# Shaping an antibody Fv against nuclear hormone receptor-like 1

A serine in a loop of nuclear hormone receptor-like 1, from Rhabditida, lay at the heart of this binding site, where an antibody Fv engaged both its backbone and its side chain. Substitutions in the Fv were tried one at a time, each on the best design so far, called the baseline. Every structure and every effect on binding described here was computed rather than measured.

Target sequence: MPSYMEDGQVCVVCGDTATGLHYRAITCEGCKGFFRRTSQRHISYICKAEEKCEINKQTRNVCQRCRYLKCIEAGMSADLVLNEEERVQKTRTDQRKS

Starting design: VH: QVQLQESGPGLVKPSETLSLTCTVSGFSDSNSQWHWVRQAPGKGLEWLGVIDYEGKTKYNTPFTSRLTISVDTSKNQFSLKLSSVTAADTAVYYCARDYYNVIEHWGQGTLVTVSS VL: EIVLTQSPDFQSVTPKEKVTITCRASQSVINLLHWYQQKPDQSPKLLIKHASKRESGIPSRFSGSGSGTDFTLTINSLEAEDAATYYCQQSFSYLWTFGQGTKLEIK

Residues are numbered sequentially along each chain, not by an antibody numbering scheme, and binder residues are marked VH or VL.

In the starting model, that serine, target Ser44, formed hydrogen bonds with VH Gln33, Asp98, Tyr100 and Asn101. Its loop continued through target Ile46, Cys47, Lys48 and Ala49, which faced CDR-H2. VL mostly covered the neighbouring helical surface, including target Arg65, Leu69, Ile72 and Glu73.

## CDR-H2 and the loop around target Ile46

The first trial, VH K58Y, was predicted to weaken binding. VH Lys58 had rested against target Ile46 and Lys48 while hydrogen bonding to the backbone of Cys47 and Ala49. Tyrosine kept only the Ile46 contact, and VH Val50, Asp52 and Lys56 all lost their packing against that isoleucine. A flexible chain ending in an amine can reach backbone carbonyls that a rigid ring probably could not. The starting design remained the baseline.

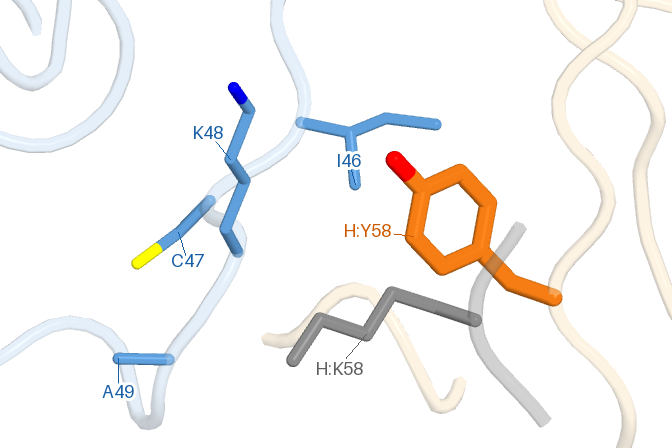
VH K58Y is shown with target Ile46, Cys47, Lys48 and Ala49, with the old side chain in gray, the new one in orange and target residues in blue. Dashes in these pictures mark polar contacts in a single prediction; only those that persist from model to model count as bonds in the text.

VH K56N, in the same CDR, was predicted to strengthen binding. The lysine had hydrogen bonded to the backbone of target Ile46 and lain against Ile46 and Lys48, whereas asparagine simply touched Ile46. The gain therefore did not come from added contacts. A plausible reason is that it removed a positive charge close to target Lys48, a relief that may have outweighed the lost hydrogen bond. K56N was carried forward.

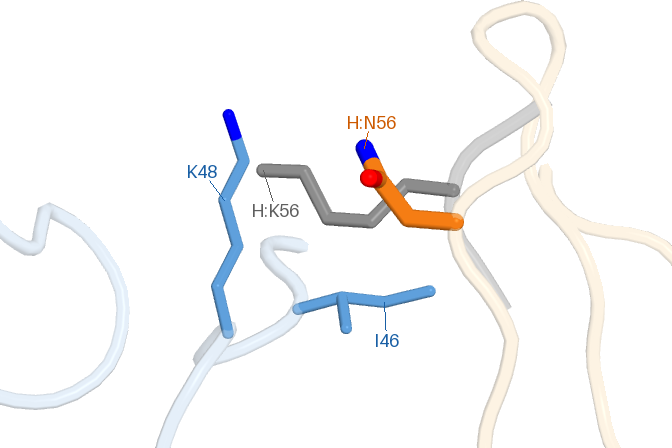
VH K56N is shown beside target Ile46 and Lys48.

## CDR-H1 and CDR-L3 near target Arg41, Ser44 and Arg65

VH N31D left predicted binding about the same. In this baseline, VH Asn31 of CDR-H1 only grazed target Arg41, Ile43 and Ser44. Aspartate formed a salt bridge with Arg41 and settled against Ile43. A charged group must give up some water to pair with another, and that cost may have cancelled the benefit. The substitution was not kept.

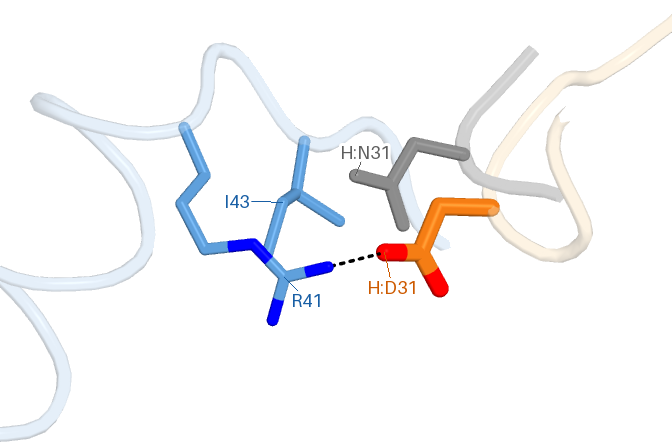
VH N31D is shown with target Arg41 and Ile43.

In CDR-L3, VL S91G was predicted to weaken binding. Serine and glycine both hydrogen bonded to target Arg65 through their backbone, and VH even gained contacts with target Ile43, Tyr68 and Ala78. The contacts thus did not explain the result. Glycine allows a backbone more freedom, so it may have made the loop costlier to hold in its bound shape. VL Ser91 stayed.

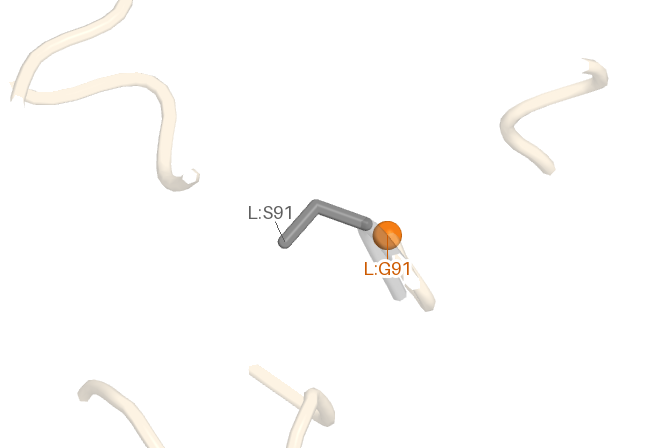
VL S91G is shown with no target residue near enough to be drawn.

Back in CDR-H1, VH Q33L was predicted to strengthen binding. Glutamine had contacted target Ser44 and Ile46 and hydrogen bonded to the Ser44 backbone. Leucine kept the packing without that bond, while the backbone of VH Asn31 now bonded to the Ser44 backbone and VH Tyr100 reached target Tyr68. A nonpolar side chain likely suited the neighbouring Ile46 better, particularly as the target backbone still had a polar partner. Q33L joined K56N in the baseline.

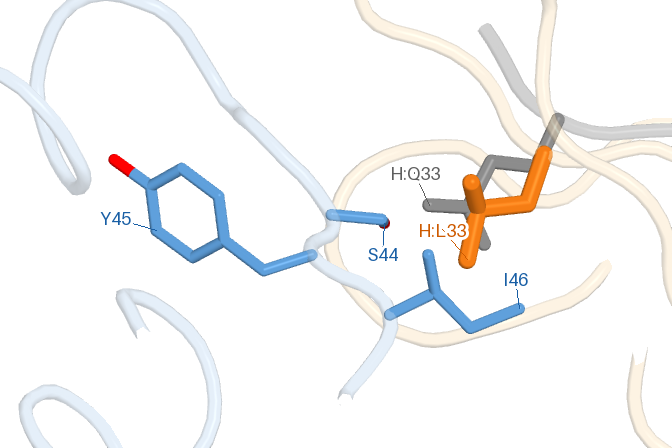
VH Q33L is shown against target Ser44, Tyr45 and Ile46.

VH N31D was tried on this new baseline and made no appreciable difference to predicted binding. Aspartate again paired with target Arg41 and retained the contact with Ile43, but the backbone hydrogen bond to Ser44 disappeared. One polar interaction had in effect been exchanged for another, and VH Asn31 was retained.

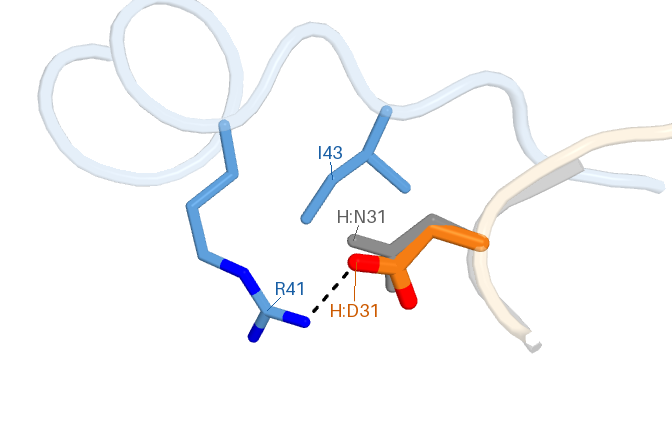
VH N31D is shown near target Arg41 and Ile43.

## CDR-H2 and the VL loops, from target Lys48 to the helical face

With VH N56I, predicted binding was essentially unchanged. VH Asn56 now leaned on target Lys48, and isoleucine touched both Lys48 and Ile46, while VH Tyr100 lost its contact with target Tyr68. More nonpolar surface brought no net benefit, consistent with the idea that losing the charge had been what mattered at this position. The baseline kept asparagine.

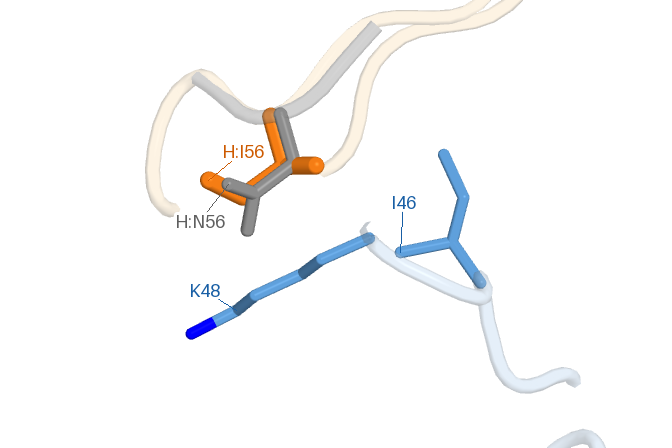
VH N56I is shown with target Ile46 and Lys48.

VL L32I, in CDR-L1, was predicted to weaken binding. In this comparison leucine made only glancing contact with target Leu69, and isoleucine made similarly light contact with Ile72. Elsewhere, packing against target Lys48 passed from VH Asn56 to VH Lys58. These small shifts offered no clear explanation. Isoleucine branches closer to the backbone than leucine and may have fitted less comfortably among the surrounding antibody residues. The substitution was dropped.

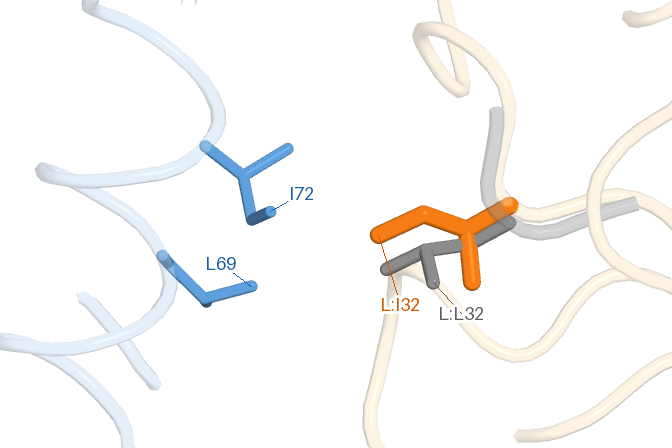
VL L32I is shown alongside target Leu69 and Ile72.

The CDR-L3 substitution VL S93D was predicted to be neutral for binding. Serine had brushed target Glu51 and Arg65, and aspartate stayed at the fringe of Arg65 without forming a salt bridge. Target Glu51 gained a salt bridge with VH Lys58 but lost its hydrogen bond to the backbone of VL Tyr94. Placing an acid near an arginine was not enough to help, and the baseline stood.

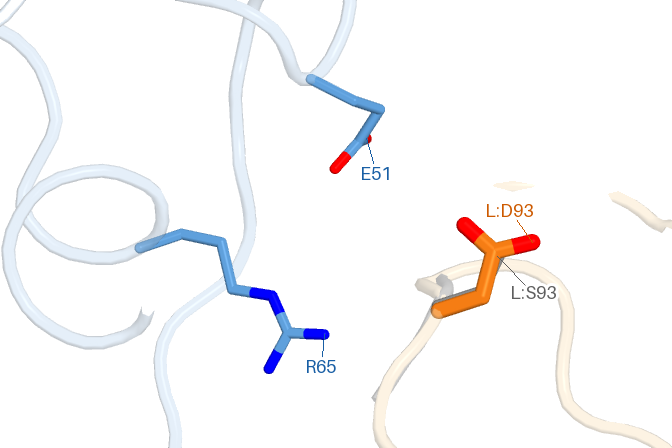
VL S93D is shown with target Glu51 and Arg65.

VH E54Y, in CDR-H2, neither strengthened nor weakened predicted binding. Glutamate had only skimmed target Lys48, and tyrosine found no consistent contact with the target. Tolerance of such a large change in size and charge suggested that this position lay outside the working interface. It was not carried forward.

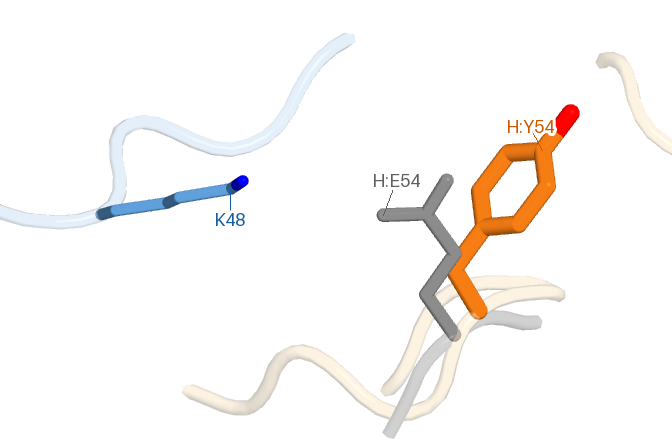
VH E54Y is shown with target Lys48.

Predicted binding held steady with VL F92L. Phenylalanine had lain against target Leu69 and Glu73, and its backbone had hydrogen bonded to Arg65. Leucine gave up the packing but preserved the backbone bond, and VH Asn101 gained a hydrogen bond to target Tyr68. Either the ring contributed little or the new bond made up for it. VL Phe92 remained in the baseline.

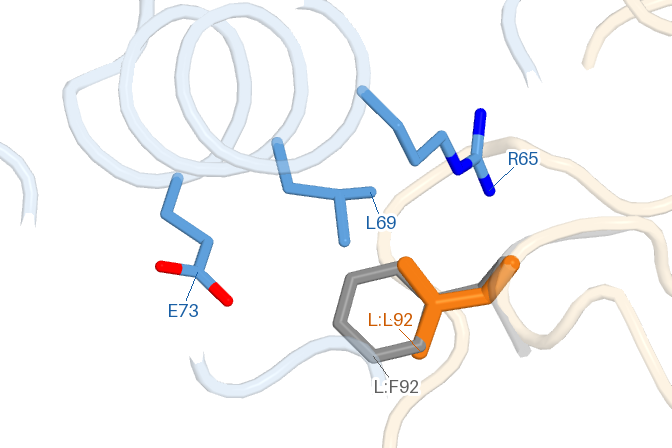
VL F92L is shown beside target Arg65, Leu69 and Glu73.

VH N56Q had little effect on predicted binding and was not adopted. Glutamine, longer by a methylene group, rested against target Lys48 just as asparagine had. Asparagine, isoleucine and glutamine had now performed alike here, whereas lysine had fared worse than asparagine. Since the neutral residues differed in shape and polarity, the absence of a positive charge was the simplest shared explanation.

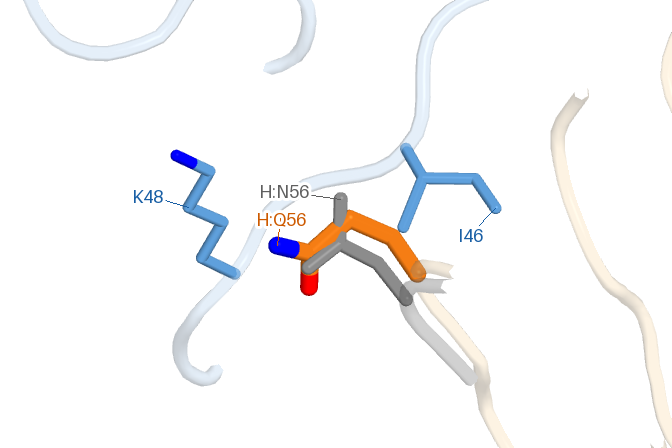
VH N56Q is shown next to target Ile46 and Lys48.

VH K58V was predicted to weaken binding greatly. Lysine had packed against target Ile46 and hydrogen bonded to the backbone of Cys47 and Ala49, while the short, nonpolar valine scarcely reached Ile46 and Cys47. The losses spread along the interface: backbone hydrogen bonds vanished between VH Asn31 and target Ser44 and between VH Tyr100 and target His42, as did the contact of VH Tyr100 with target Tyr68. Both tyrosine and valine had forfeited the lysine's hydrogen bonds, suggesting that these helped hold the whole target loop against VH. VH Lys58 was kept.

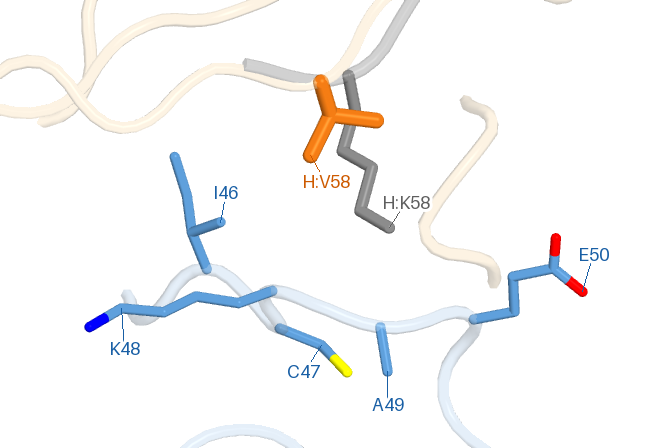
VH K58V is shown with target Ile46, Cys47, Lys48, Ala49 and Glu50.

VL S93A left predicted binding much as it was. Alanine, like serine, lay at the edge of target Glu51 and Arg65, although the backbone bond between VH Asn31 and target Ser44 was lost elsewhere. Together with the aspartate trial, this implied that the serine hydroxyl did little for the interface. The baseline did not change.

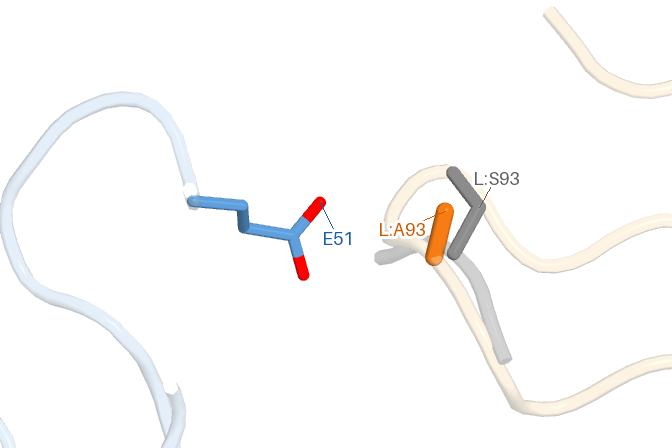
VL S93A is shown near target Glu51.

## CDR-H3 and CDR-H1 around target His42

In CDR-H3, VH Y99A was predicted to strengthen binding. Tyrosine had both packed against and hydrogen bonded to target His42, whereas alanine only lightly touched His42 and Ser44. No new contact appeared elsewhere, so the contacts did not account for the gain. Perhaps the bulky ring had imposed strain beside VH Asp98, Tyr100 and Asn101, which all engaged target Ser44. Y99A entered the baseline.

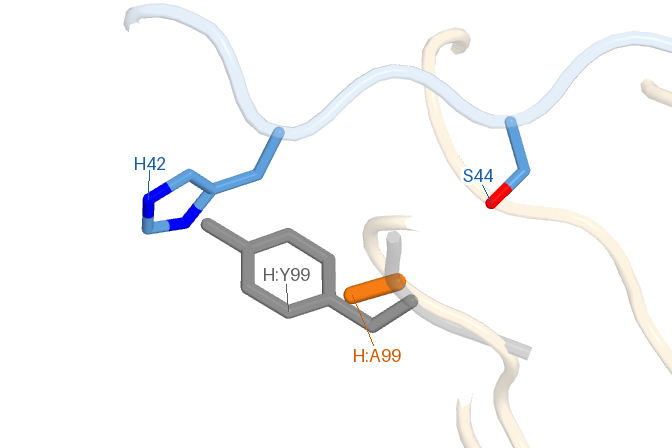
VH Y99A is shown with target His42 and Ser44.

On that baseline, VH N31D produced no clear change in predicted binding. This time aspartate added the salt bridge with target Arg41 while keeping both the Ile43 contact and the backbone bond to Ser44. Loss of that bond therefore could not be the general reason for its lack of benefit. Across these backgrounds, the salt bridge itself seemed to be worth little, and VH Asn31 stayed.

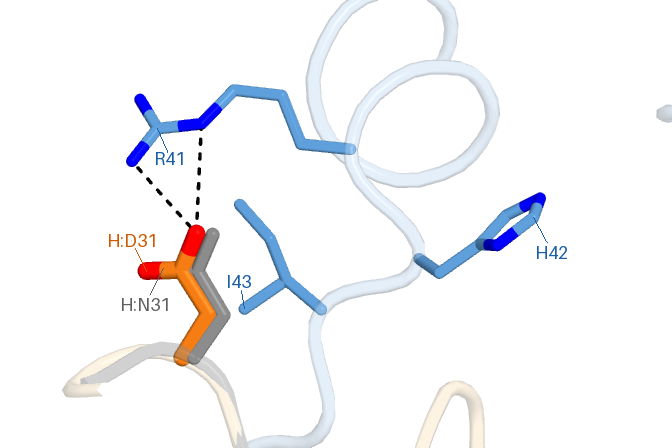
VH N31D is shown with target Arg41, His42 and Ile43.

## The interface as a whole

The best design combined VH Q33L/K56N/Y99A with an unchanged VL, and it was predicted to bind far more strongly than the starting Fv.

Final design: VH: QVQLQESGPGLVKPSETLSLTCTVSGFSDSNSLWHWVRQAPGKGLEWLGVIDYEGNTKYNTPFTSRLTISVDTSKNQFSLKLSSVTAADTAVYYCARDAYNVIEHWGQGTLVTVSS VL: EIVLTQSPDFQSVTPKEKVTITCRASQSVINLLHWYQQKPDQSPKLLIKHASKRESGIPSRFSGSGSGTDFTLTINSLEAEDAATYYCQQSFSYLWTFGQGTKLEIK

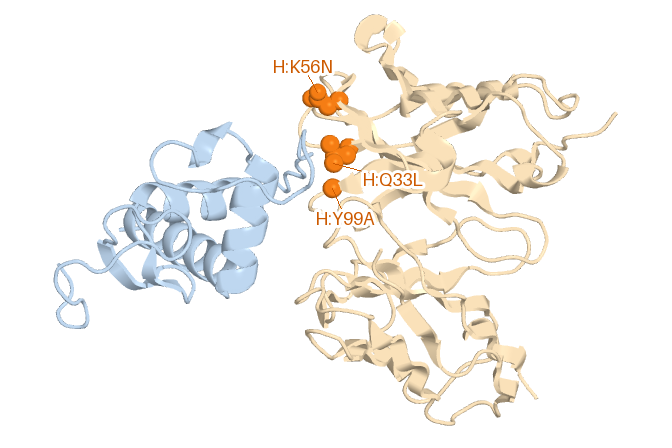
The whole final complex is shown with the target in pale blue, the binder in pale orange and the side chains that differ from the start as orange spheres.

The final interface was modelled with confidence. VH Asp98, Tyr100 and Asn101 hydrogen bonded to target Ser44, and VH Tyr100 also nestled among target Thr38, Ser39, His42, Tyr68 and Ala78. On the helical face, VL Ile30 and Leu32 covered target Ile72, VL Lys53 paired with target Asp79, and the backbones of VL Ser91 and Phe92 held target Arg65. Those CDR-H3 residues, like VL Ile30 and Lys53, were never varied, so their importance was inferred from the structure alone.

The predictions favored a binder that satisfied the backbone of the target loop and gave Ile46 nonpolar company. That meant lysine at VH 58 to reach target Cys47 and Ala49, leucine at VH 33, an uncharged residue at VH 56 beside target Lys48, and a small side chain such as alanine at VH 99. They disfavored tyrosine or valine at VH 58, lysine at VH 56, glycine in place of VL Ser91 and isoleucine in place of VL Leu32. They were indifferent to the substitutions tried at VH 31, VH 54, VL 92 and VL 93, even when one of these added a salt bridge.